The surface this binder covers on the bacterial FixB protein is a patch of helices with neighboring loops and a short piece of strand. It offers hydrophobic side chains, exposed backbone groups, a tyrosine and an aspartate. The binder is a 112-residue nanobody.

Target sequence: MAGSGHCRDPHRNPGASEQQRDLDKARLVVSVGRGIGSKENISLAEALCQTIGAELACSRPVAENEKWMEHERYVGISNLMLKPELYLAVGISGQIQHMVGANGAQTIFAINKDKNAPIFQYADFGIVGDALKILPALTAALAR

Starting nanobody: EVQLVESGGGLVQAGGSLRLSCVASGITIENNFMAWYRQPPGNERDWVATISGEDTAYADSVKGRFTVSRDNAKNTLYLQMNSLEPEDTATYYCWDRKAKIWGQGTLVTVSS

Predicted structure:
Amino acid sequence: MAGSGHCRDPHRNPGASEQQRDLDKARLVVSVGRGIGSKENISLAEALCQTIGAELACSRPVAENEKWMEHERYVGISNLMLKPELYLAVGISGQIQHMVGANGAQTIFAINKDKNAPIFQYADFGIVGDALKILPALTAALAR
Amino acid sequence: EVQLVESGGGLVQAGGSLRLSCVASGITIENNFMAWYRQPPGNERDWVATISGEDTAYADSVKGRFTVSRDNAKNTLYLQMNSLEPEDTATYYCWDRKAKIWGQGTLVTVSS
């Protein structure tokens, strides 16, 4: 008799978290890698997300190694494979394991301080520069 | 006109091998991010393998059995499929990130 011994599955009811569903359907995604520099600096990406109506994602190292963001938000071969209209990759090196998760984006825009970062091989547009200066400037420029 | 044309599909016995080709025209594919996807009958298109520059990545279900490669001189992407199983039955599609185009697909059927 199937009784009270059935363990509660946190994903049983509708099967996914609210955050995961938001990312799966997002038109605009801002995604941060270790190049954002610190957990505190993620607030700059959050501000941009709020300004343009984007959802926030990250690289696997941000979620698993640094633990700056939740595991459910990382993009790549072993987790999220997204299809947004815009994927803005901030401080992400562009390893193939990550890019498999972003390949479905219509437009990939990369911000990275390293002009030789592999991400620039994939991106449709790119800025070589300091994300800590570029993100606030983008947020201010895109604010109405 | 930009095209990707897949070929090499067919009927093969379980345990067998096939090599798929994806010939590009109208674009140069050297170093491009390119991928193979597959669509099993009645299902969604699933990612199979990716090549970008010299780097490769594979779905867990095909790792160790499939190899993606590229011949820049022939402007052709390959998928070598070994140790085929009935669950590998699908239409296989080639994708190029730069041009953002799909091929028309090639059917692979693996009989048990």

Every structure and outcome here is a computed prediction, with no experimental measurement behind it. Residues are numbered sequentially along each chain, not by an antibody scheme.

In the starting model, the binder's framework Trp47 lies against target Ile77, Met81 and Val100, while Thr50, Asp55 and Ala57 of CDR2 gather around target Ile96. Binder Tyr37 and Trp95 hydrogen-bond to target Asn103, and Phe33 and Ser52 meet target Tyr122. From CDR3, Arg97 and Lys100 reach the target's backbone and its Asp124. Each round edits the incumbent, the best design so far.

Round 1 makes I51L and A57G, both in CDR2, and the predicted verdict on binding is much worse. Ile51 only grazes target Ile96, while Ala57 rests against it. The edited binder cannot be placed reliably, so there are no new contacts to read. Glycine removes a methyl group and frees the backbone, and leucine moves a branch point, but either edit could be responsible.

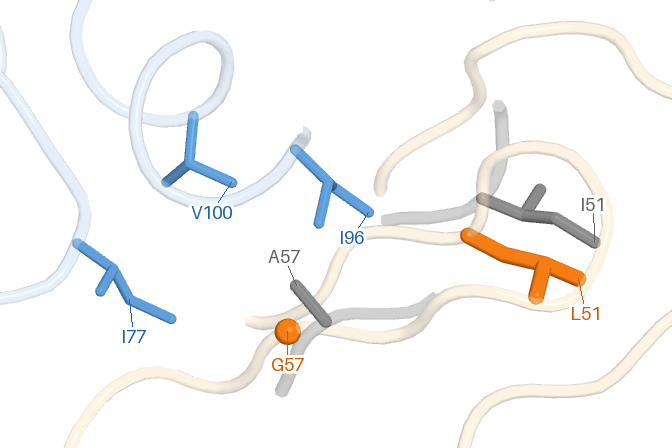
A57G and I51L are shown near target Ile77, Ile96 and Val100, with old side chains gray, new ones orange and target residues blue. Only one of the repeated predictions is pictured each time, with dashes for its possible hydrogen bonds; a bond that most other predictions lack is treated as absent in the text.

With A57Y and W95Y in round 2, the binder is predicted to grip the target far worse. Beforehand, Ala57 touches target Ile96 and CDR3's Trp95 hydrogen-bonds to target Asn103; afterward, no dependable binding arrangement emerges. Tyrosine may be too bulky for the alanine's place, or may misplace the hydrogen bond that tryptophan supplies.

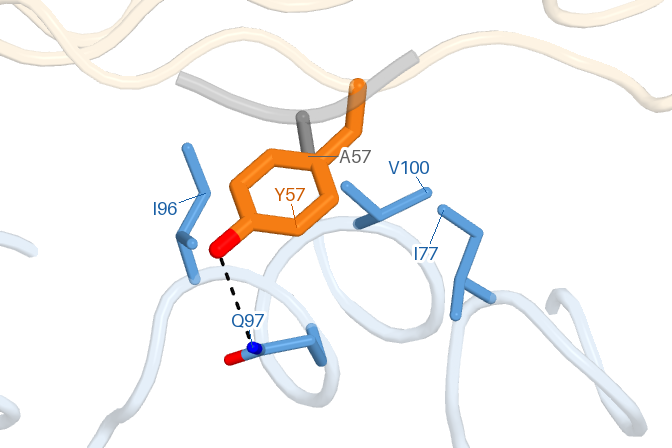
A57Y is shown with target Ile77, Ile96, Gln97 and Val100.

In round 3, D55W with W95Y probably impairs binding, and severely. The edits replace Asp55, which lies against target Ile96, and Trp95, a partner of target Asn103, and the modeled complex becomes uncertain. Two poor variants now share W95Y, which casts suspicion on it, but each also puts a large aromatic ring into CDR2.

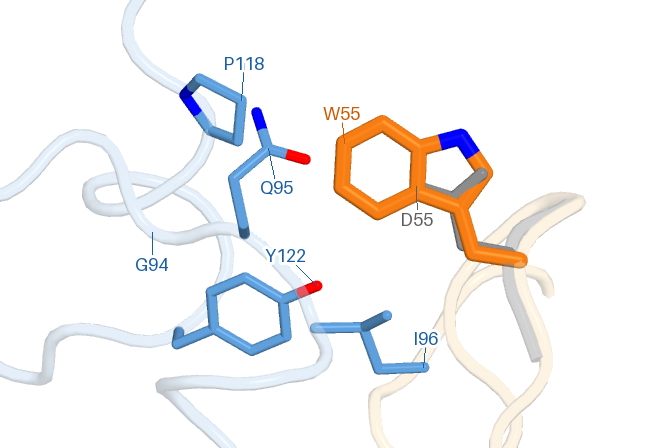
D55W is shown with target Gln95, Ile96, Pro118 and Tyr122.

Round 4 models F33Q with R97M, and the pair appears to impair binding greatly. Phe33 in CDR1 touches target Met99, Asn103 and Tyr122. Arg97 hydrogen-bonds to the backbone of target Asn103 and Ala105, leans on Ile108 and forms a salt bridge with Asp124. The variant finds no convincing placement. Methionine lacks arginine's charge and hydrogen-bond donors, a plausible cost, although the lost ring at position 33 could also matter.

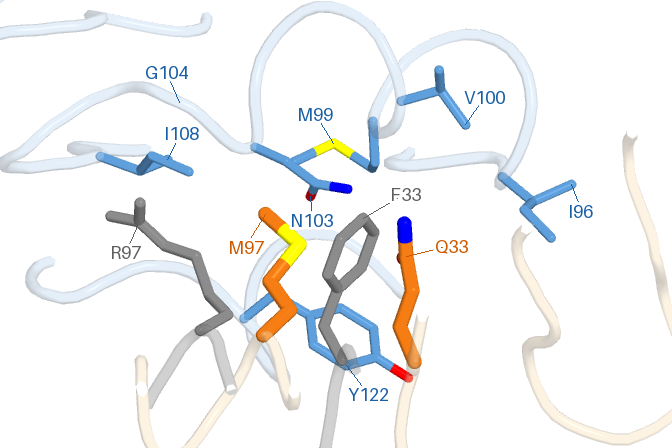
R97M and F33Q are shown with target Met99, Asn103, Ile108 and Tyr122.

Grafting G53R onto the incumbent in round 5 leaves its predicted grip about unchanged. Gly53 in CDR2 has no lasting contact with the target. The arginine just brushes target Gln121, while binder Ser52 loses its hydrogen bond to target Tyr122, so a small gain may offset a small loss. The starting design remains the incumbent.

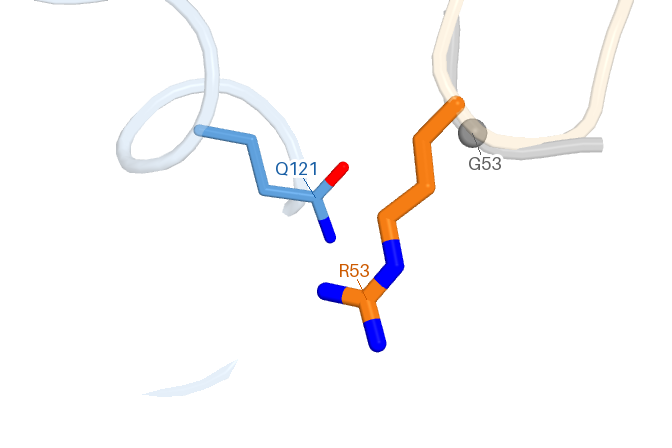
G53R is shown beside target Gln121.

The variant in round 6 carries F33P and D55E, and the computed verdict is stabilizing for binding. Pro33 gives up phenylalanine's contacts with target Met99 and Asn103 and sits against Gln121 and Tyr122. Glu55 meets target Ile96 as aspartate does. Binder Tyr37 loses its hydrogen bond to target Asn103, but Arg97 now touches target Tyr122 and bonds to its backbone, and Lys98 reaches target Gln121. The compact proline may let CDR3 settle closer, though neither edit is tested alone. Both are carried forward.

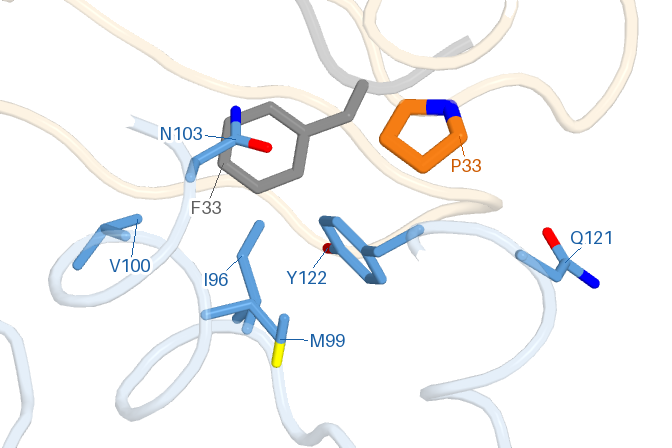
F33P is shown with target Met99, Asn103, Gln121 and Tyr122.

Round 7 puts W95T and R97N into CDR3, and the predicted verdict on binding is much worse. Thr95 loses tryptophan's contact with target Asn103. Asn97 merely touches that residue, giving up arginine's backbone hydrogen bonds and its salt bridge to target Asp124. Binder Lys98 and Lys100 lose their contacts too, suggesting that the shorter side chains together leave much of the loop unanchored.

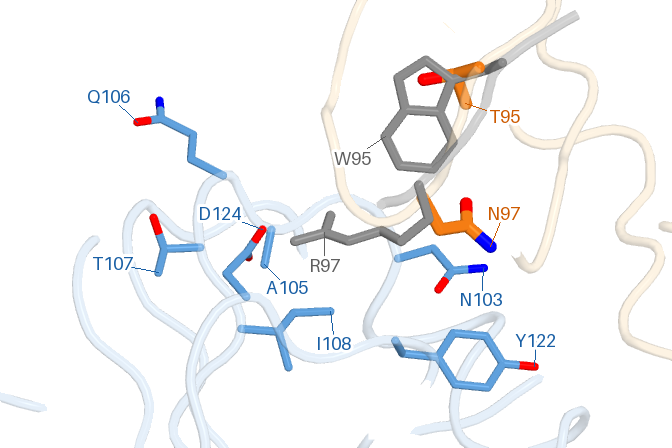
R97N and W95T are shown with target Asn103, Ala105, Ile108, Tyr122 and Asp124.

With P33F and S52G in round 8, the binder is expected to grip the target less well. Phenylalanine recovers its original contacts and the bond from binder Tyr37 to target Asn103 returns, while Arg97 and Lys98 let go of target Tyr122 and Gln121. This reversal ties the rearrangement in round 6 to position 33. Gly52 also loses serine's hydrogen bond to target Tyr122, so the decline cannot be assigned to phenylalanine alone.

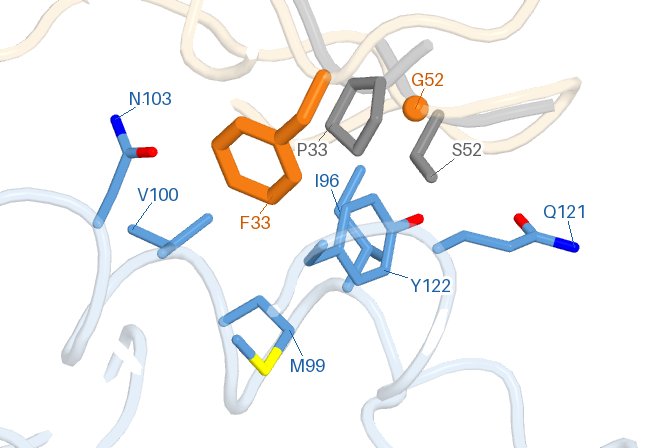
P33F and S52G are shown with target Ile96, Met99, Asn103, Gln121 and Tyr122.

In round 9, P33W with T50V probably weakens binding by a wide margin. Val50 touches target Ile96 just as threonine does. Trp33 spreads across target Ile96, Met99, Val100, Asn103 and Tyr122 and hydrogen-bonds to Asn103, yet binder Arg97 and Lys98 no longer nestle against target Tyr122 and Gln121. A large ring may hold CDR3 away, or Thr50's hydroxyl may be missed. Richer contacts at one residue need not make a better interface.

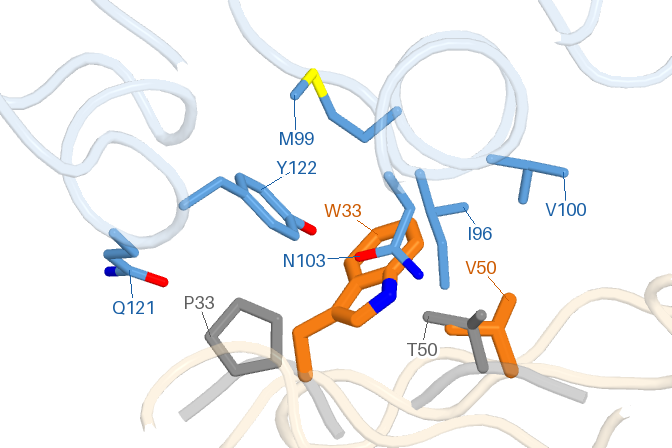
P33W and T50V are shown with target Ile96, Met99, Val100, Asn103 and Tyr122.

Round 10 models S52L with R97V, which appears to impair binding heavily. Leu52 trades a hydrogen bond to target Tyr122 for nonpolar contact with Gln121 and Tyr122. Val97 reaches only target Asn103, and binder Lys100 loses its bond to the backbone of target Gln106. Valine's short hydrocarbon side chain can reproduce none of arginine's polar interactions, though leucine may add a cost of its own.

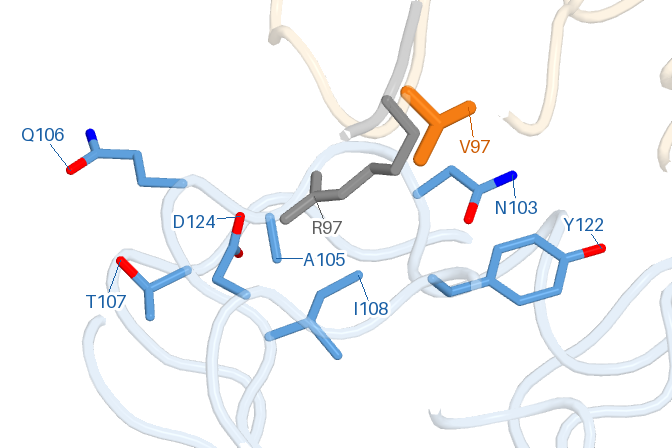
R97V is shown with target Asn103, Gln106, Ile108, Tyr122 and Asp124.

Grafting S52W onto the incumbent in round 11 sharply loosens its predicted grip. The indole lies against target Pro118, Gln121 and Tyr122, but serine's hydrogen bond to Tyr122 goes, as does the contact between binder Pro33 and target Gln121. Round 5 loses that hydrogen bond with no net harm, so crowding seems the likelier explanation.

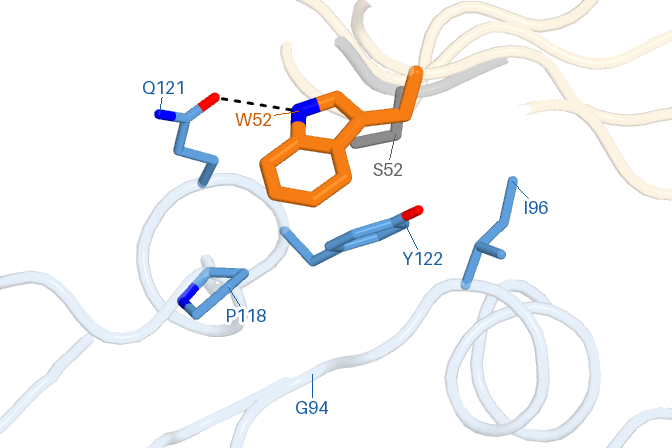
S52W is shown with target Ile96, Pro118, Gln121 and Tyr122.

Round 12 makes G53R again, now alongside Pro33 and Glu55, and predicted binding improves. Where glycine has no stable contact, Arg53 lies against target Gln121 and makes a backbone hydrogen bond to it. Binder Glu55 gains a bond to the backbone of target Ile96, while Ser52 loses its bond to target Tyr122 and Lys98 leaves Gln121. The contrast with round 5 suggests that the intervening edits position CDR2 to make use of the arginine, so a neutral edit can merit retesting once its surroundings change. G53R joins the incumbent.

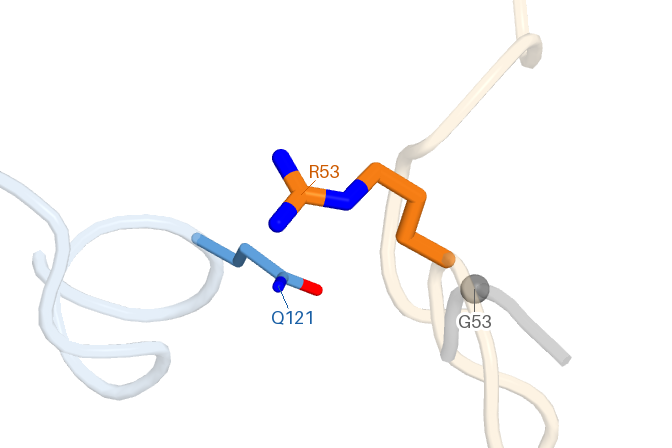
G53R is shown beside target Gln121.

With S52N and R97K in round 13, the modeled binder grips the target about the same. Asn52 turns serine's faint contacts into hydrogen bonds with target Gln121 and Tyr122. Lys97 keeps the bonds to the backbone of target Asn103 and Ala105 but loses Tyr122 and Asp124, and binder Arg53 and Glu55 lose their hydrogen bonds. A long, positive lysine seems to do part of arginine's job, with Asn52 perhaps making up the rest. Neither edit is kept.

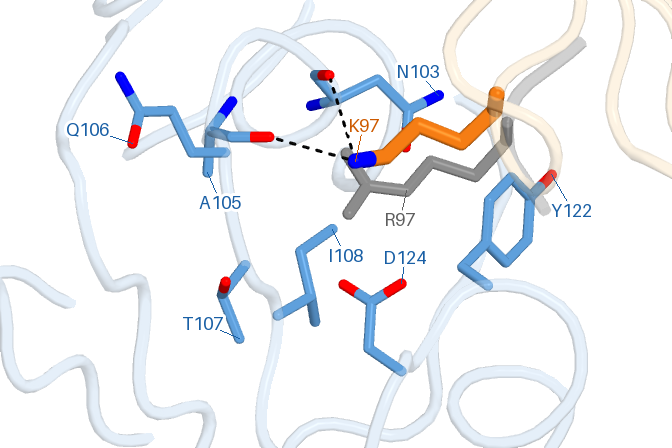
R97K is shown with target Asn103, Ala105, Ile108, Tyr122 and Asp124.

In round 14, R97N alone probably impairs binding. Asn97 still touches target Asn103 and Tyr122 and bonds to the latter's backbone. It loses Ile108, the Asp124 salt bridge and the backbone bonds at Asn103 and Ala105, and binder Lys100 releases target Gln106. A short, neutral amide apparently cannot span this site.

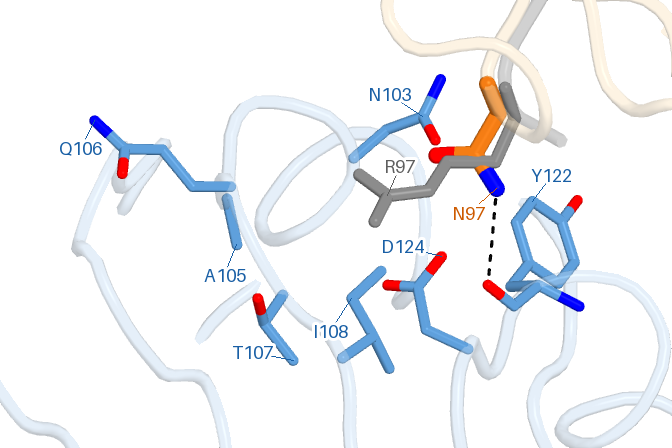
R97N is shown with target Asn103, Ala105, Gln106, Tyr122 and Asp124.

Round 15 models R97H with K100A, and the pair appears to damage binding severely. In the incumbent, Arg97 and Lys100 each bond to the target's backbone and pair with its Asp124. Without them, no trustworthy complex forms in the model. Histidine is mostly uncharged at neutral pH and alanine is nonpolar, so the aspartate presumably loses both its positive partners.

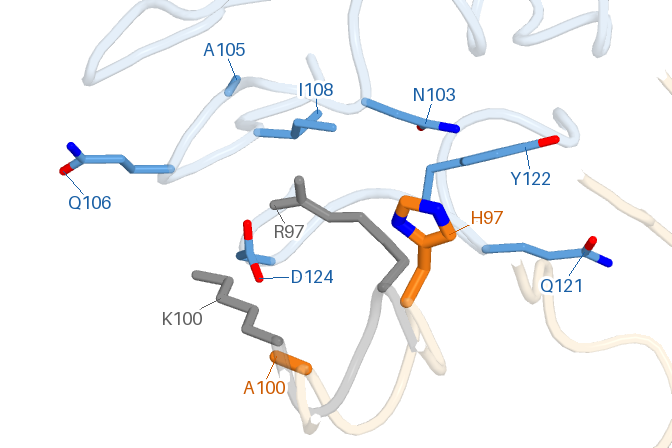
R97H and K100A are shown with target Asn103, Ala105, Gln106, Tyr122 and Asp124.

Grafting only R97H onto the incumbent in round 16 greatly loosens its predicted grip. His97 touches target Asn103 and Tyr122 but makes none of arginine's hydrogen bonds and no salt bridge, and binder Arg53 comes away from target Gln121. Keeping Lys100 is therefore not enough. The larger loss than with R97N alone may reflect the backbone bond that asparagine retains in round 14.

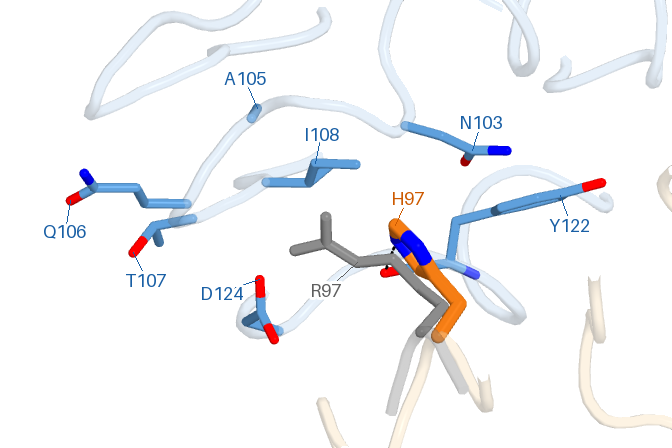
R97H is shown with target Asn103, Ala105, Ile108, Tyr122 and Asp124.

The variant in round 17 carries E55V and Y58G in CDR2, and the computed verdict is destabilizing for binding. Val55 stays against target Ile96 but loses glutamate's bond to its backbone. Position 58 only skims target Ile77 with either residue. Binder Ser52 gains bonds to target Gln121 and Tyr122, while Arg53 loses its own to Gln121. The missing carboxylate or a more flexible loop at Gly58 could explain the decline.

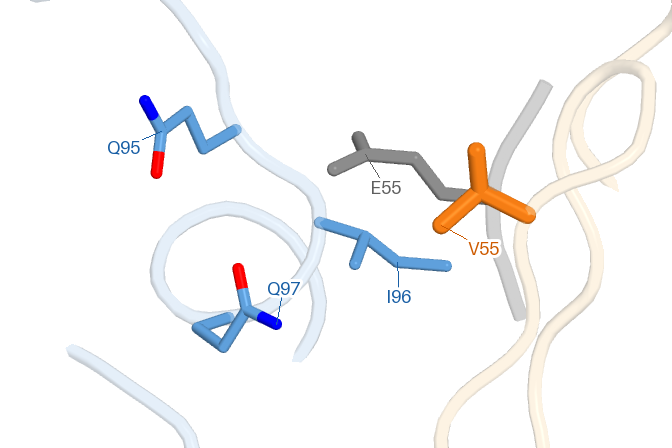
E55V is shown with target Gln95, Ile96 and Gln97.

Round 18 makes E54D in CDR2 and A99S in CDR3, and the predicted verdict is improved binding. Neither position holds a consistent contact with the target before or after, and binder Lys100 loses its bond to the backbone of target Gln106. The contacts do not explain this gain. Both edits are kept.

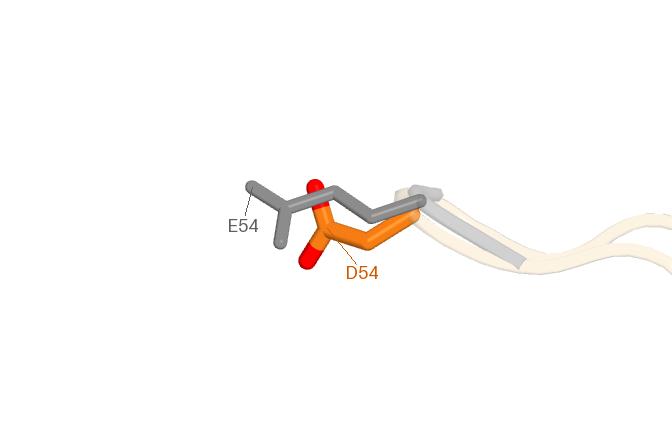
E54D is shown with no target residue near enough to draw.

The best design overall carries F33P, G53R, E54D, D55E and A99S. It is predicted to bind far better than the starting nanobody, and its interface is modeled with confidence.

Final nanobody: EVQLVESGGGLVQAGGSLRLSCVASGITIENNPMAWYRQPPGNERDWVATISRDETAYADSVKGRFTVSRDNAKNTLYLQMNSLEPEDTATYYCWDRKSKIWGQGTLVTVSS

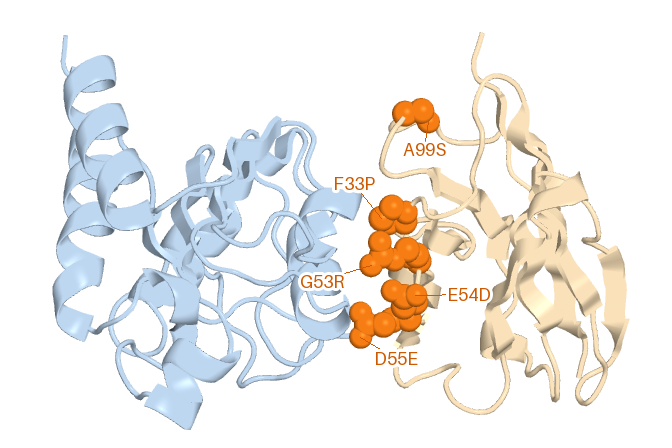
The whole final complex is shown with the target pale blue, the binder pale orange and the side chains that differ from the start as orange spheres.

The predictions most clearly favor a long, positive hydrogen-bond donor at binder position 97. Arginine reaches the backbone of target Asn103, Ala105 and Tyr122, lies along Ile108 and shares Asp124 with binder Lys100. Lysine holds level in the company of Asn52, whereas asparagine and histidine each weaken predicted binding on their own.

Facing target Gln121 and Tyr122, the predictions favor a compact proline at 33, which arrives together with Glu55, a small polar residue at 52 and, in that setting, arginine at 53. Around target Ile96, the favored design has Thr50, a small Ala57 and a Glu55 able to bond to the backbone. Binder Trp47 covers target Ile77, Met81 and Val100, and Trp95 rests on target Asn103, although the first is never edited and the second never alone. Asp54 and Ser99 are favored as a pair, for reasons unknown. The changes to avoid are short or uncharged residues at 97 and tryptophan at 52 and, on the weaker evidence of paired edits, large rings at 33 and replacements for Ala57 or Trp95.